# Designing a nanobody against DsrE

The target was DsrE, a sulfur reduction protein from Pseudomonadota, and the binder was a nanobody of 124 residues. All structures and binding effects described here were computed, not measured.

Target sequence: MRLCLLINPTDHWQHAVKYAHQLAMATEDKHQLIGVFFYGTAANIITDSQEQSKWQSLAKTPLYICRTMMDDFKLSDESLEQAFTVIGMAPWIGLMEQADRIVEII

Starting nanobody: QVQLQESGGGLVQAGGSLRLSCATSTHTFRIRYLAWFRQAPGKEREFVAVLNVIGGRVDYANSVKNRFTISRDNAKNTVYLQMNSLKPEDTAVYYCAAFVTDGLGRVSIITTNWGQGTQVTVSS

In silico complex, binder last:
Amino acid sequence: MRLCLLINPTDHWQHAVKYAHQLAMATEDKHQLIGVFFYGTAANIITDSQEQSKWQSLAKTPLYICRTMMDDFKLSDESLEQAFTVIGMAPWIGLMEQADRIVEII
Amino acid sequence: QVQLQESGGGLVQAGGSLRLSCATSTHTFRIRYLAWFRQAPGKEREFVAVLNVIGGRVDYANSVKNRFTISRDNAKNTVYLQMNSLKPEDTAVYYCAAFVTDGLGRVSIITTNWGQGTQVTVSS
């Protein structure tokens, strides 16, 4: 099953991101994780090298940070690890169309 | 389950304009995104435009930027695609899509609902 994770926090972003990481680890051997999208305040993962390092263990999983949120929050990709790619909403919606299941974590 | 029905397709000369409409039904589900996709003969379905229902942000495929505009009329439960400066390369079946959350809390499922499609043909 092709799976997308959309991380869209409503409170402290680290809670949603940590939960999403646990879910991604639990599913990677059972399903094809075709994309993880760090939306809203989850884009702040770009400022947290420790959290980025945890996500690197998902080596085959595409990790996407929302460009619009980076622009809105004035975030720099200077320290962004190469496992992560900055994309807009358009490519992400395309991935969601291809997915068999889309999970939103808030 | 959201039902979607497209209309407004047809034959138009290159350089012309056309407006597609997509009527959405009302159900208990929450819509996160409204989008247009298109599929030309022999090609995979491709993204065209998206509207984020929360906040109203829009985005477009590079091939249609500055020519197409997605919009929504909440009172009529209708999403539109205004297509200007049409090219023969825009010839395709255009599909409306709704990405709908089940709203079950911290973790929820988003399902994609599709319309039947409407043909747009741009002659040179």

Residues are numbered sequentially along each chain, not by an antibody numbering scheme.

The site on DsrE included a helical surface bearing Met89, Ala90, Ile93, Met96 and Glu97, and a strand running from Arg101 toward the terminal Ile106. In the starting model, the nanobody's CDR1, CDR2 and framework met the helical surface, while its CDR3 paired with the strand. Every mutation below was made in the nanobody.

## Arg106His

In CDR3, Arg106 formed a salt bridge with target Asp11 and both packed against and hydrogen-bonded to target Ile106. When histidine was introduced, predicted binding was essentially unchanged. His106 kept only the backbone pairing with Ile106, suggesting that the salt bridge contributed little.

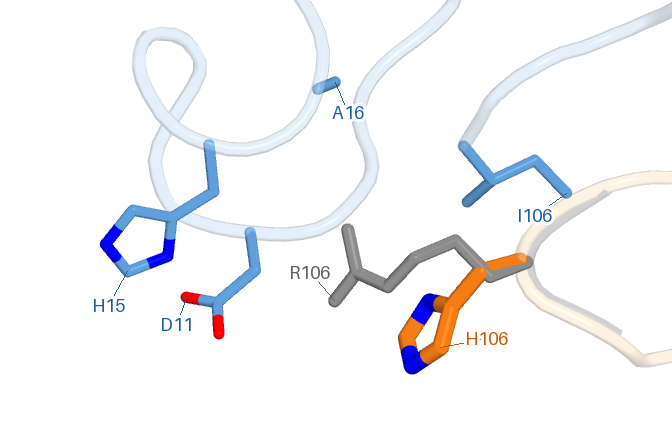
Arg106His near target Asp11, His15, Ala16 and Ile106, with the old side chain gray, the new one orange and target residues blue. These views use one predicted model apiece and draw its polar contacts as dashes; some don't hold up in repeat predictions, and the text doesn't count them.

## Arg106Phe

The next variant replaced the same arginine, the partner of target Asp11, with an uncharged ring. The prediction for binding was flat. Phe106 retained the backbone pairing and lay against target His15, Ala16, Tyr19, Ile105 and Ile106, yet these contacts brought no net gain. The starting design was kept.

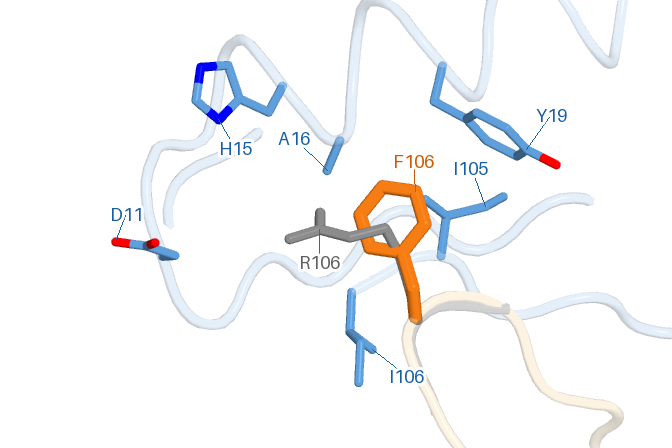
Arg106Phe with target Asp11, His15, Ala16, Tyr19, Ile105 and Ile106.

## Phe99Thr

Phe99 of CDR3 rested on target Ile93, Met96 and Ile102. Following its replacement by threonine, the modelled complex was far less stable. Thr99 made no lasting contact. Binder Tyr33 gained hydrogen bonds to target Asn8 and Glu104, but it and binder Val50 both lost target Met89. A small polar residue probably could not cover this hydrophobic patch.

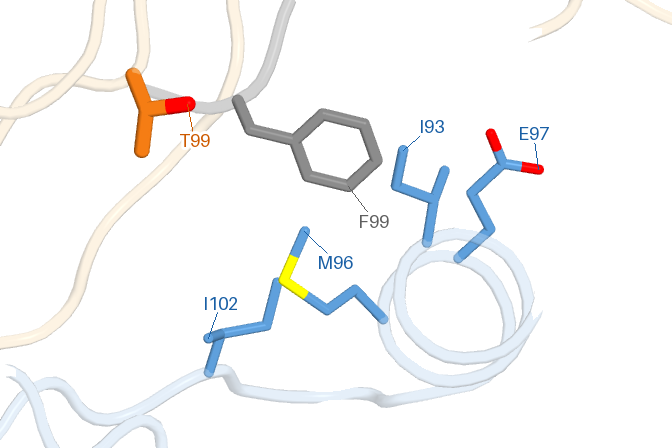
Phe99Thr with target Ile93, Met96, Glu97 and Ile102.

## Ile110Asn

Ile110 of CDR3 paired its backbone with target Ile102 and packed against Ile102 and Glu104. With asparagine there, expected binding was greatly reduced. Asn110 only grazed target Arg101 and Ile102, and the backbone bond disappeared. The nonpolar side chain had probably helped hold the two strands together.

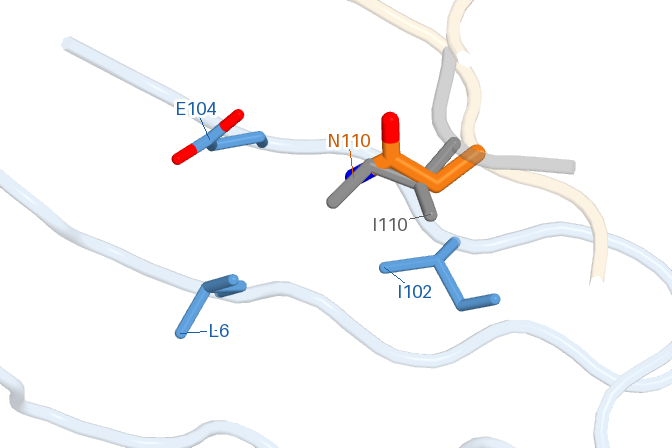
Ile110Asn with target Leu6, Ile102 and Glu104.

## Arg57Leu, Phe99Leu, Thr101Asp and Gly105Asp

Arg57 of CDR2 touched target Thr68 and formed a salt bridge with Asp72. In CDR3, Phe99 covered the hydrophobic patch, while Thr101 and Gly105 brushed target Glu104 and Ile106, respectively. Together, the mutations pushed predicted binding sharply downward. No reliable binding arrangement emerged, so neither the new contacts nor the responsible mutation could be identified.

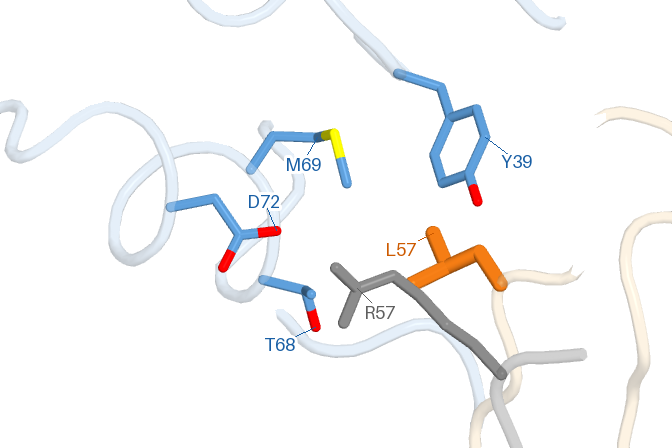
Arg57Leu with target Tyr39, Thr68, Met69 and Asp72.

## Arg32Lys and Phe99Asn

Arg32 of CDR1 packed against target Glu104 and formed a salt bridge with it, while Phe99 lay on target Ile93, Met96 and Ile102. With both mutations in place, the nanobody was predicted to underperform the best design so far. Lys32 preserved the salt bridge, but Asn99 scarcely reached Ile93 and Met96. Losing the ring was the likelier cause, given the result with threonine.

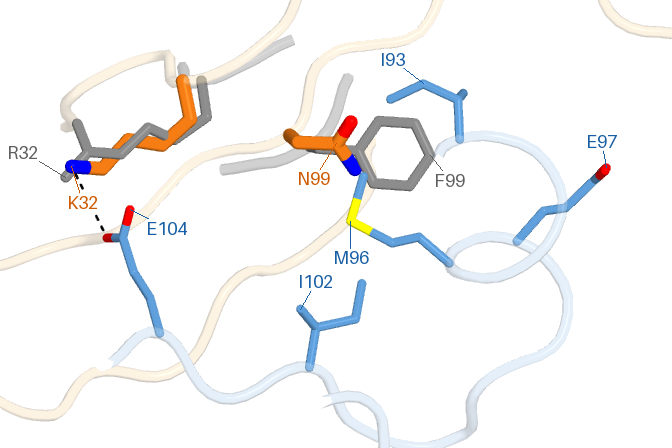
Phe99Asn and Arg32Lys with target Ile93, Met96, Glu97, Ile102 and Glu104.

## Tyr33Glu and Asp59Pro

Tyr33 of CDR1 packed against target Met89, Ile93 and Met96. Asp59 of CDR2 touched Met89 and Ala90 and hydrogen-bonded to the Ala90 backbone. When these mutations were introduced, predicted binding weakened greatly, and the nanobody adopted a different pose. Glu33 now hydrogen-bonded to target Thr68 and the backbone of Met89 and Ala90, while Pro59 just reached target Pro91. Either a charge on the hydrophobic surface or the loss of the aspartate's hydrogen bond could have upset the original fit.

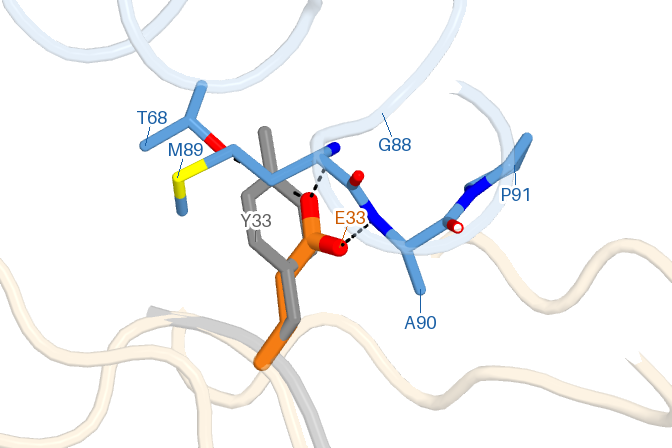
Tyr33Glu with target Thr68, Gly88, Met89, Ala90 and Pro91, the old binder laid onto the new pose.

## Ser108Leu and Ile109Glu

In CDR3, Ser108 paired its backbone with target Glu104, and Ile109 leaned on target Arg101. For this pair of mutations, predicted binding was up, and the variant became the best design so far. Leu108 kept the backbone bond and added packing against target Ile106, while Glu109 formed a salt bridge with Arg101. Each side chain suited its neighbour chemically, although their contributions were not separated.

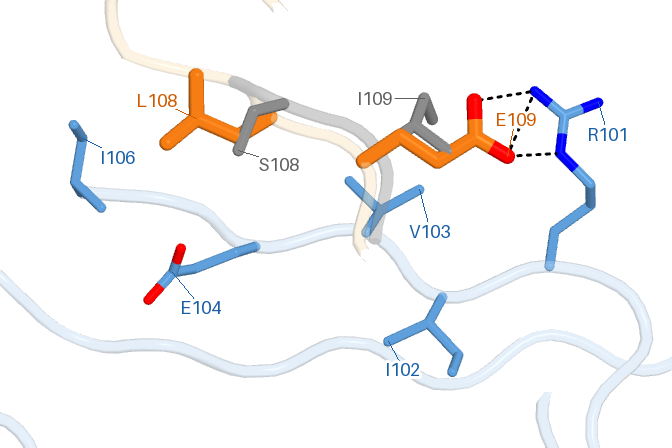
Ser108Leu and Ile109Glu with target Arg101, Ile102, Val103, Glu104 and Ile106.

## Tyr33Lys

Tyr33 still covered target Met89, Ile93 and Met96. Following its mutation to lysine, the computed complex was much less stable. Lys33 touched only Ile93, and binder Asp59 lost its packing against target Ala90. Placing a charge against these nonpolar side chains was probably costly.

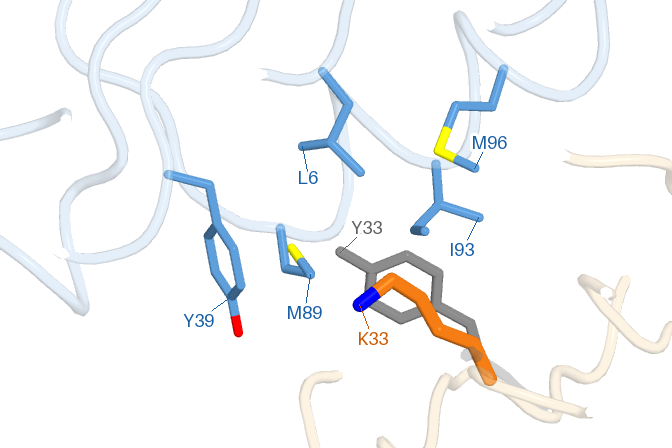
Tyr33Lys with target Leu6, Tyr39, Met89, Ile93 and Met96.

## Gly105Ser

Gly105 of CDR3 made only glancing contact with target Ile106. With serine substituted, expected binding was reduced. Ser105 touched Ile106 just as lightly; elsewhere, binder Leu108 gained packing on target Glu104 and binder Asp59 lost a hydrogen bond to the target Met89 backbone. The local contacts offered no clear explanation, though the loop may need glycine's conformational freedom.

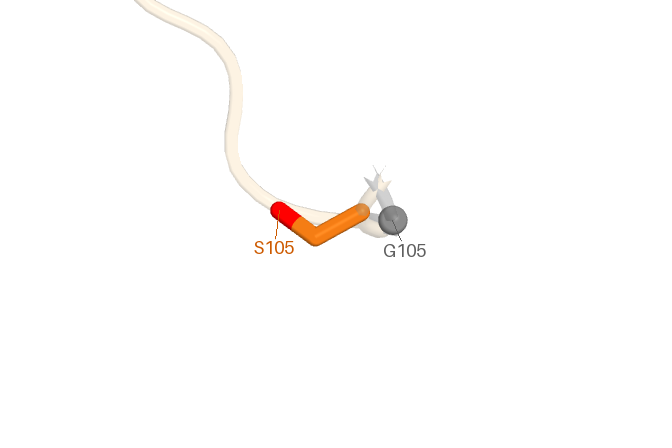
Gly105Ser, with no target residue close enough to be drawn.

## Arg32Glu and Leu108Asn

Arg32 formed a salt bridge with target Glu104, while Leu108 paired with that residue's backbone and packed against target Ile106. The two mutations left predicted binding about where it was, and neither was carried forward. Glu32 put a like charge near Glu104, and Asn108 kept only the backbone bond, while binder Glu109 gained packing on target Arg101. Apparently neither lost contact was essential.

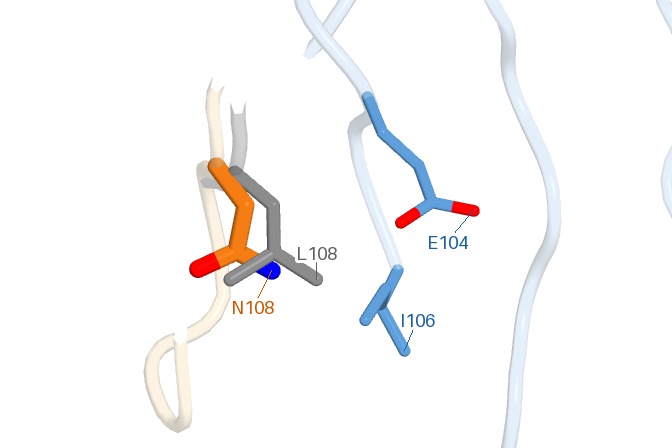
Leu108Asn with target Glu104 and Ile106.

## Leu108Met

Leu108, lying against target Ile106, was next changed alone. With methionine in place, the nanobody was predicted to fall behind the best design so far. Met108 kept both that packing and the backbone bond to target Glu104, so the contacts did not account for the decline.

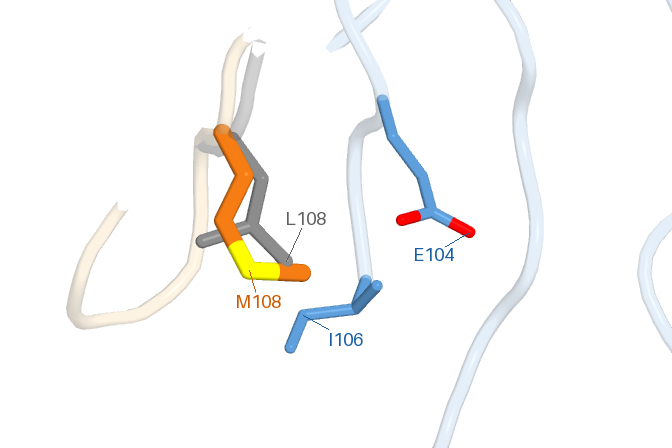
Leu108Met with target Glu104 and Ile106.

## Tyr33Phe

This mutation removed the hydroxyl from the ring lying on target Met89, Ile93 and Met96. When it was introduced, predicted binding improved, making this the best design so far. Phe33 kept those contacts and added target Tyr39, while binder Arg32 gained packing on target Glu104 and binder Thr101 hydrogen-bonded to it. A wholly nonpolar ring probably settled more easily onto this surface.

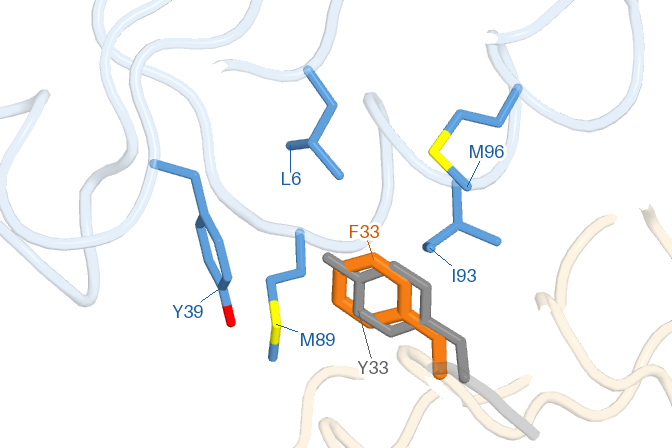
Tyr33Phe with target Leu6, Tyr39, Met89, Ile93 and Met96.

## Arg106Tyr, Val107His, Leu108Trp and Ile110Val

These CDR3 residues lined the target strand: Arg106 reached target Asp11 and Ile106, Val107 touched Tyr19, Leu108 met Glu104 and Ile106, and Ile110 met Ile102 and Glu104. For the combination, predicted binding was down. Tyr106 kept only its backbone pairing, whereas His107 hydrogen-bonded to target Tyr19 and packed against Tyr19, Val103 and Ile105. Trp108 and Val110 retained their predecessors' contacts. The contacts did not single out a cause.

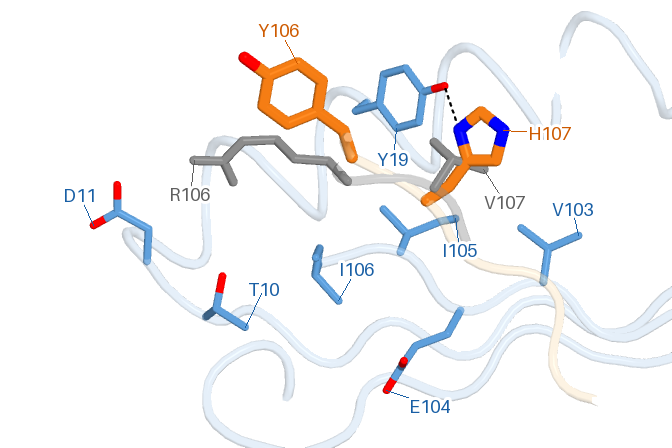
Arg106Tyr and Val107His with target Thr10, Asp11, Tyr19, Val103, Glu104, Ile105 and Ile106.

## Asn52Asp, Gly55Asn, Val58Thr and Thr112Ile

In CDR2, Asn52 hydrogen-bonded to target Tyr39, Gly55 had no consistent partner, and Val58 grazed target Met89. Thr112 of CDR3 lightly touched target Ile102. Following these mutations, the modelled complex was more stable, and all four were carried forward. Asp52 and Asn55 both hydrogen-bonded to Tyr39, Thr58 remained peripheral, and Ile112 packed against target Glu97 and Ile102. Binder Phe33 also reached target Leu6, although Thr101 lost its hydrogen bond. Polar partners for the tyrosine and added nonpolar cover for Ile102 may both have helped.

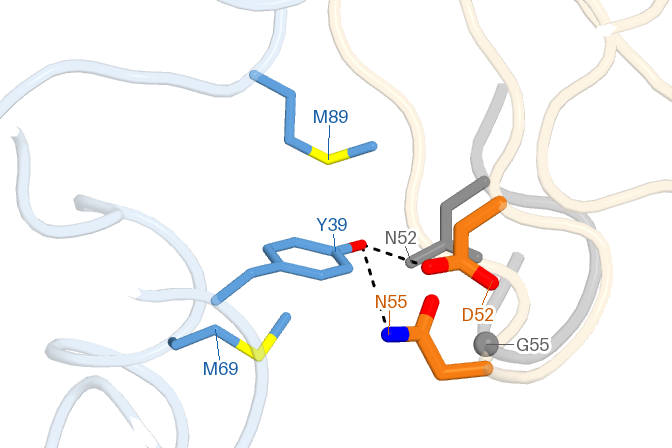
Asn52Asp and Gly55Asn with target Tyr39, Met69 and Met89.

## Phe33Val and Val50Asn

Phe33 now touched target Leu6, Tyr39, Met89, Ile93 and Met96, and Val50 of CDR2 touched Met89 and Ile93. With both mutations applied, expected binding was maintained, but they were not adopted. Each new residue contacted only Ile93, and binder Asn55 lost its hydrogen bond to Tyr39. The contacts did not explain this tolerance, but a ring at position 33 was evidently not obligatory in this design.

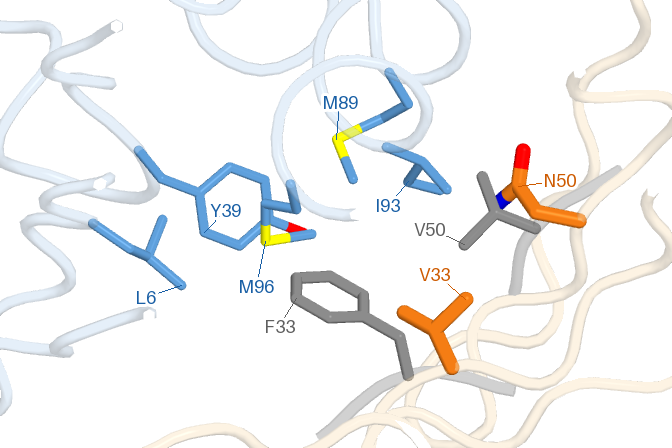
Phe33Val and Val50Asn with target Leu6, Tyr39, Met89, Ile93 and Met96.

## Arg106Lys

Arg106 by now touched target Tyr19 as well as Asp11 and Ile106. Lysine moved predicted binding essentially nowhere, and arginine was retained. Lys106 kept the salt bridge and backbone pairing, lost Tyr19 and gained a hydrogen bond to target Thr10, consistent with a tolerant position.

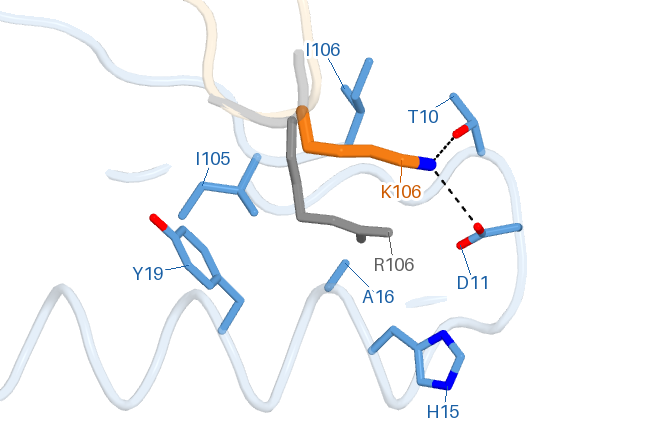
Arg106Lys with target Thr10, Asp11, His15, Ala16, Tyr19, Ile105 and Ile106.

## Arg32Lys and Arg106His

These arginines formed salt bridges with target Glu104 and Asp11, respectively. With both replaced, the nanobody was predicted to match the best design so far, which was kept. Lys32 preserved its salt bridge, while His106 lost Asp11 but held on to target Ile106. Again, the backbone pairing seemed to matter more than the charge.

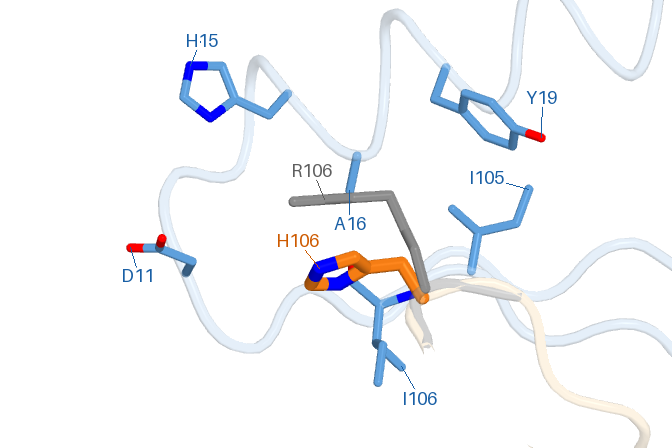
Arg106His with target Asp11, His15, Ala16, Tyr19, Ile105 and Ile106.

## The resulting design

The best design overall carried Tyr33Phe, Asn52Asp, Gly55Asn, Val58Thr, Ser108Leu, Ile109Glu and Thr112Ile. It was predicted to bind far better than the starting nanobody, with a confidently modelled interface.

Final nanobody: QVQLQESGGGLVQAGGSLRLSCATSTHTFRIRFLAWFRQAPGKEREFVAVLDVINGRTDYANSVKNRFTISRDNAKNTVYLQMNSLKPEDTAVYYCAAFVTDGLGRVLEITINWGQGTQVTVSS

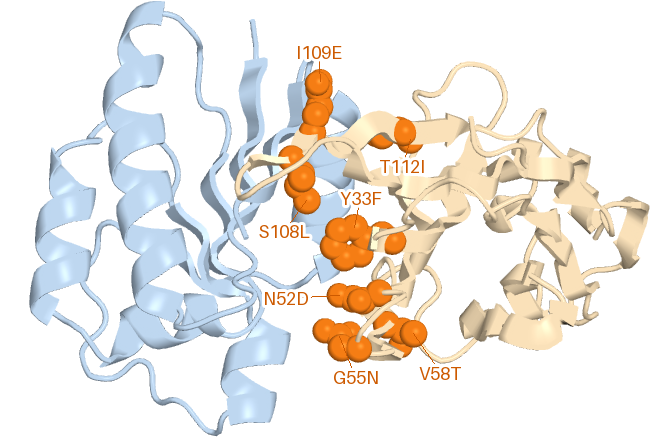
The whole final complex, with the target pale blue, the nanobody pale orange and side chains differing from the start as orange spheres.

## What DsrE wants from a binder

The predictions favored nonpolar cover for target Met89, Ile93, Met96 and Ile102. Phenylalanine at binder position 99 and isoleucine at 110 appeared especially important. Position 33 did better with phenylalanine than tyrosine and tolerated valine alongside Val50Asn. Framework Phe37, Phe47, Arg45 and Trp114 also met the target helix but were never varied.

They also favored backbone pairing between binder positions 106, 108 and 110 and the target's terminal strand. Around this core, the preferred designs offered an acid at 109 for target Arg101, leucine at 108, hydrogen-bonding residues at 52 and 55 for target Tyr39, and isoleucine at 112, although these all arrived in groups. Positions 32 and 106 accepted varied side chains.

The predictions argued against small polar residues at 99 and 110, a charge at 33, serine at 105 and methionine at 108.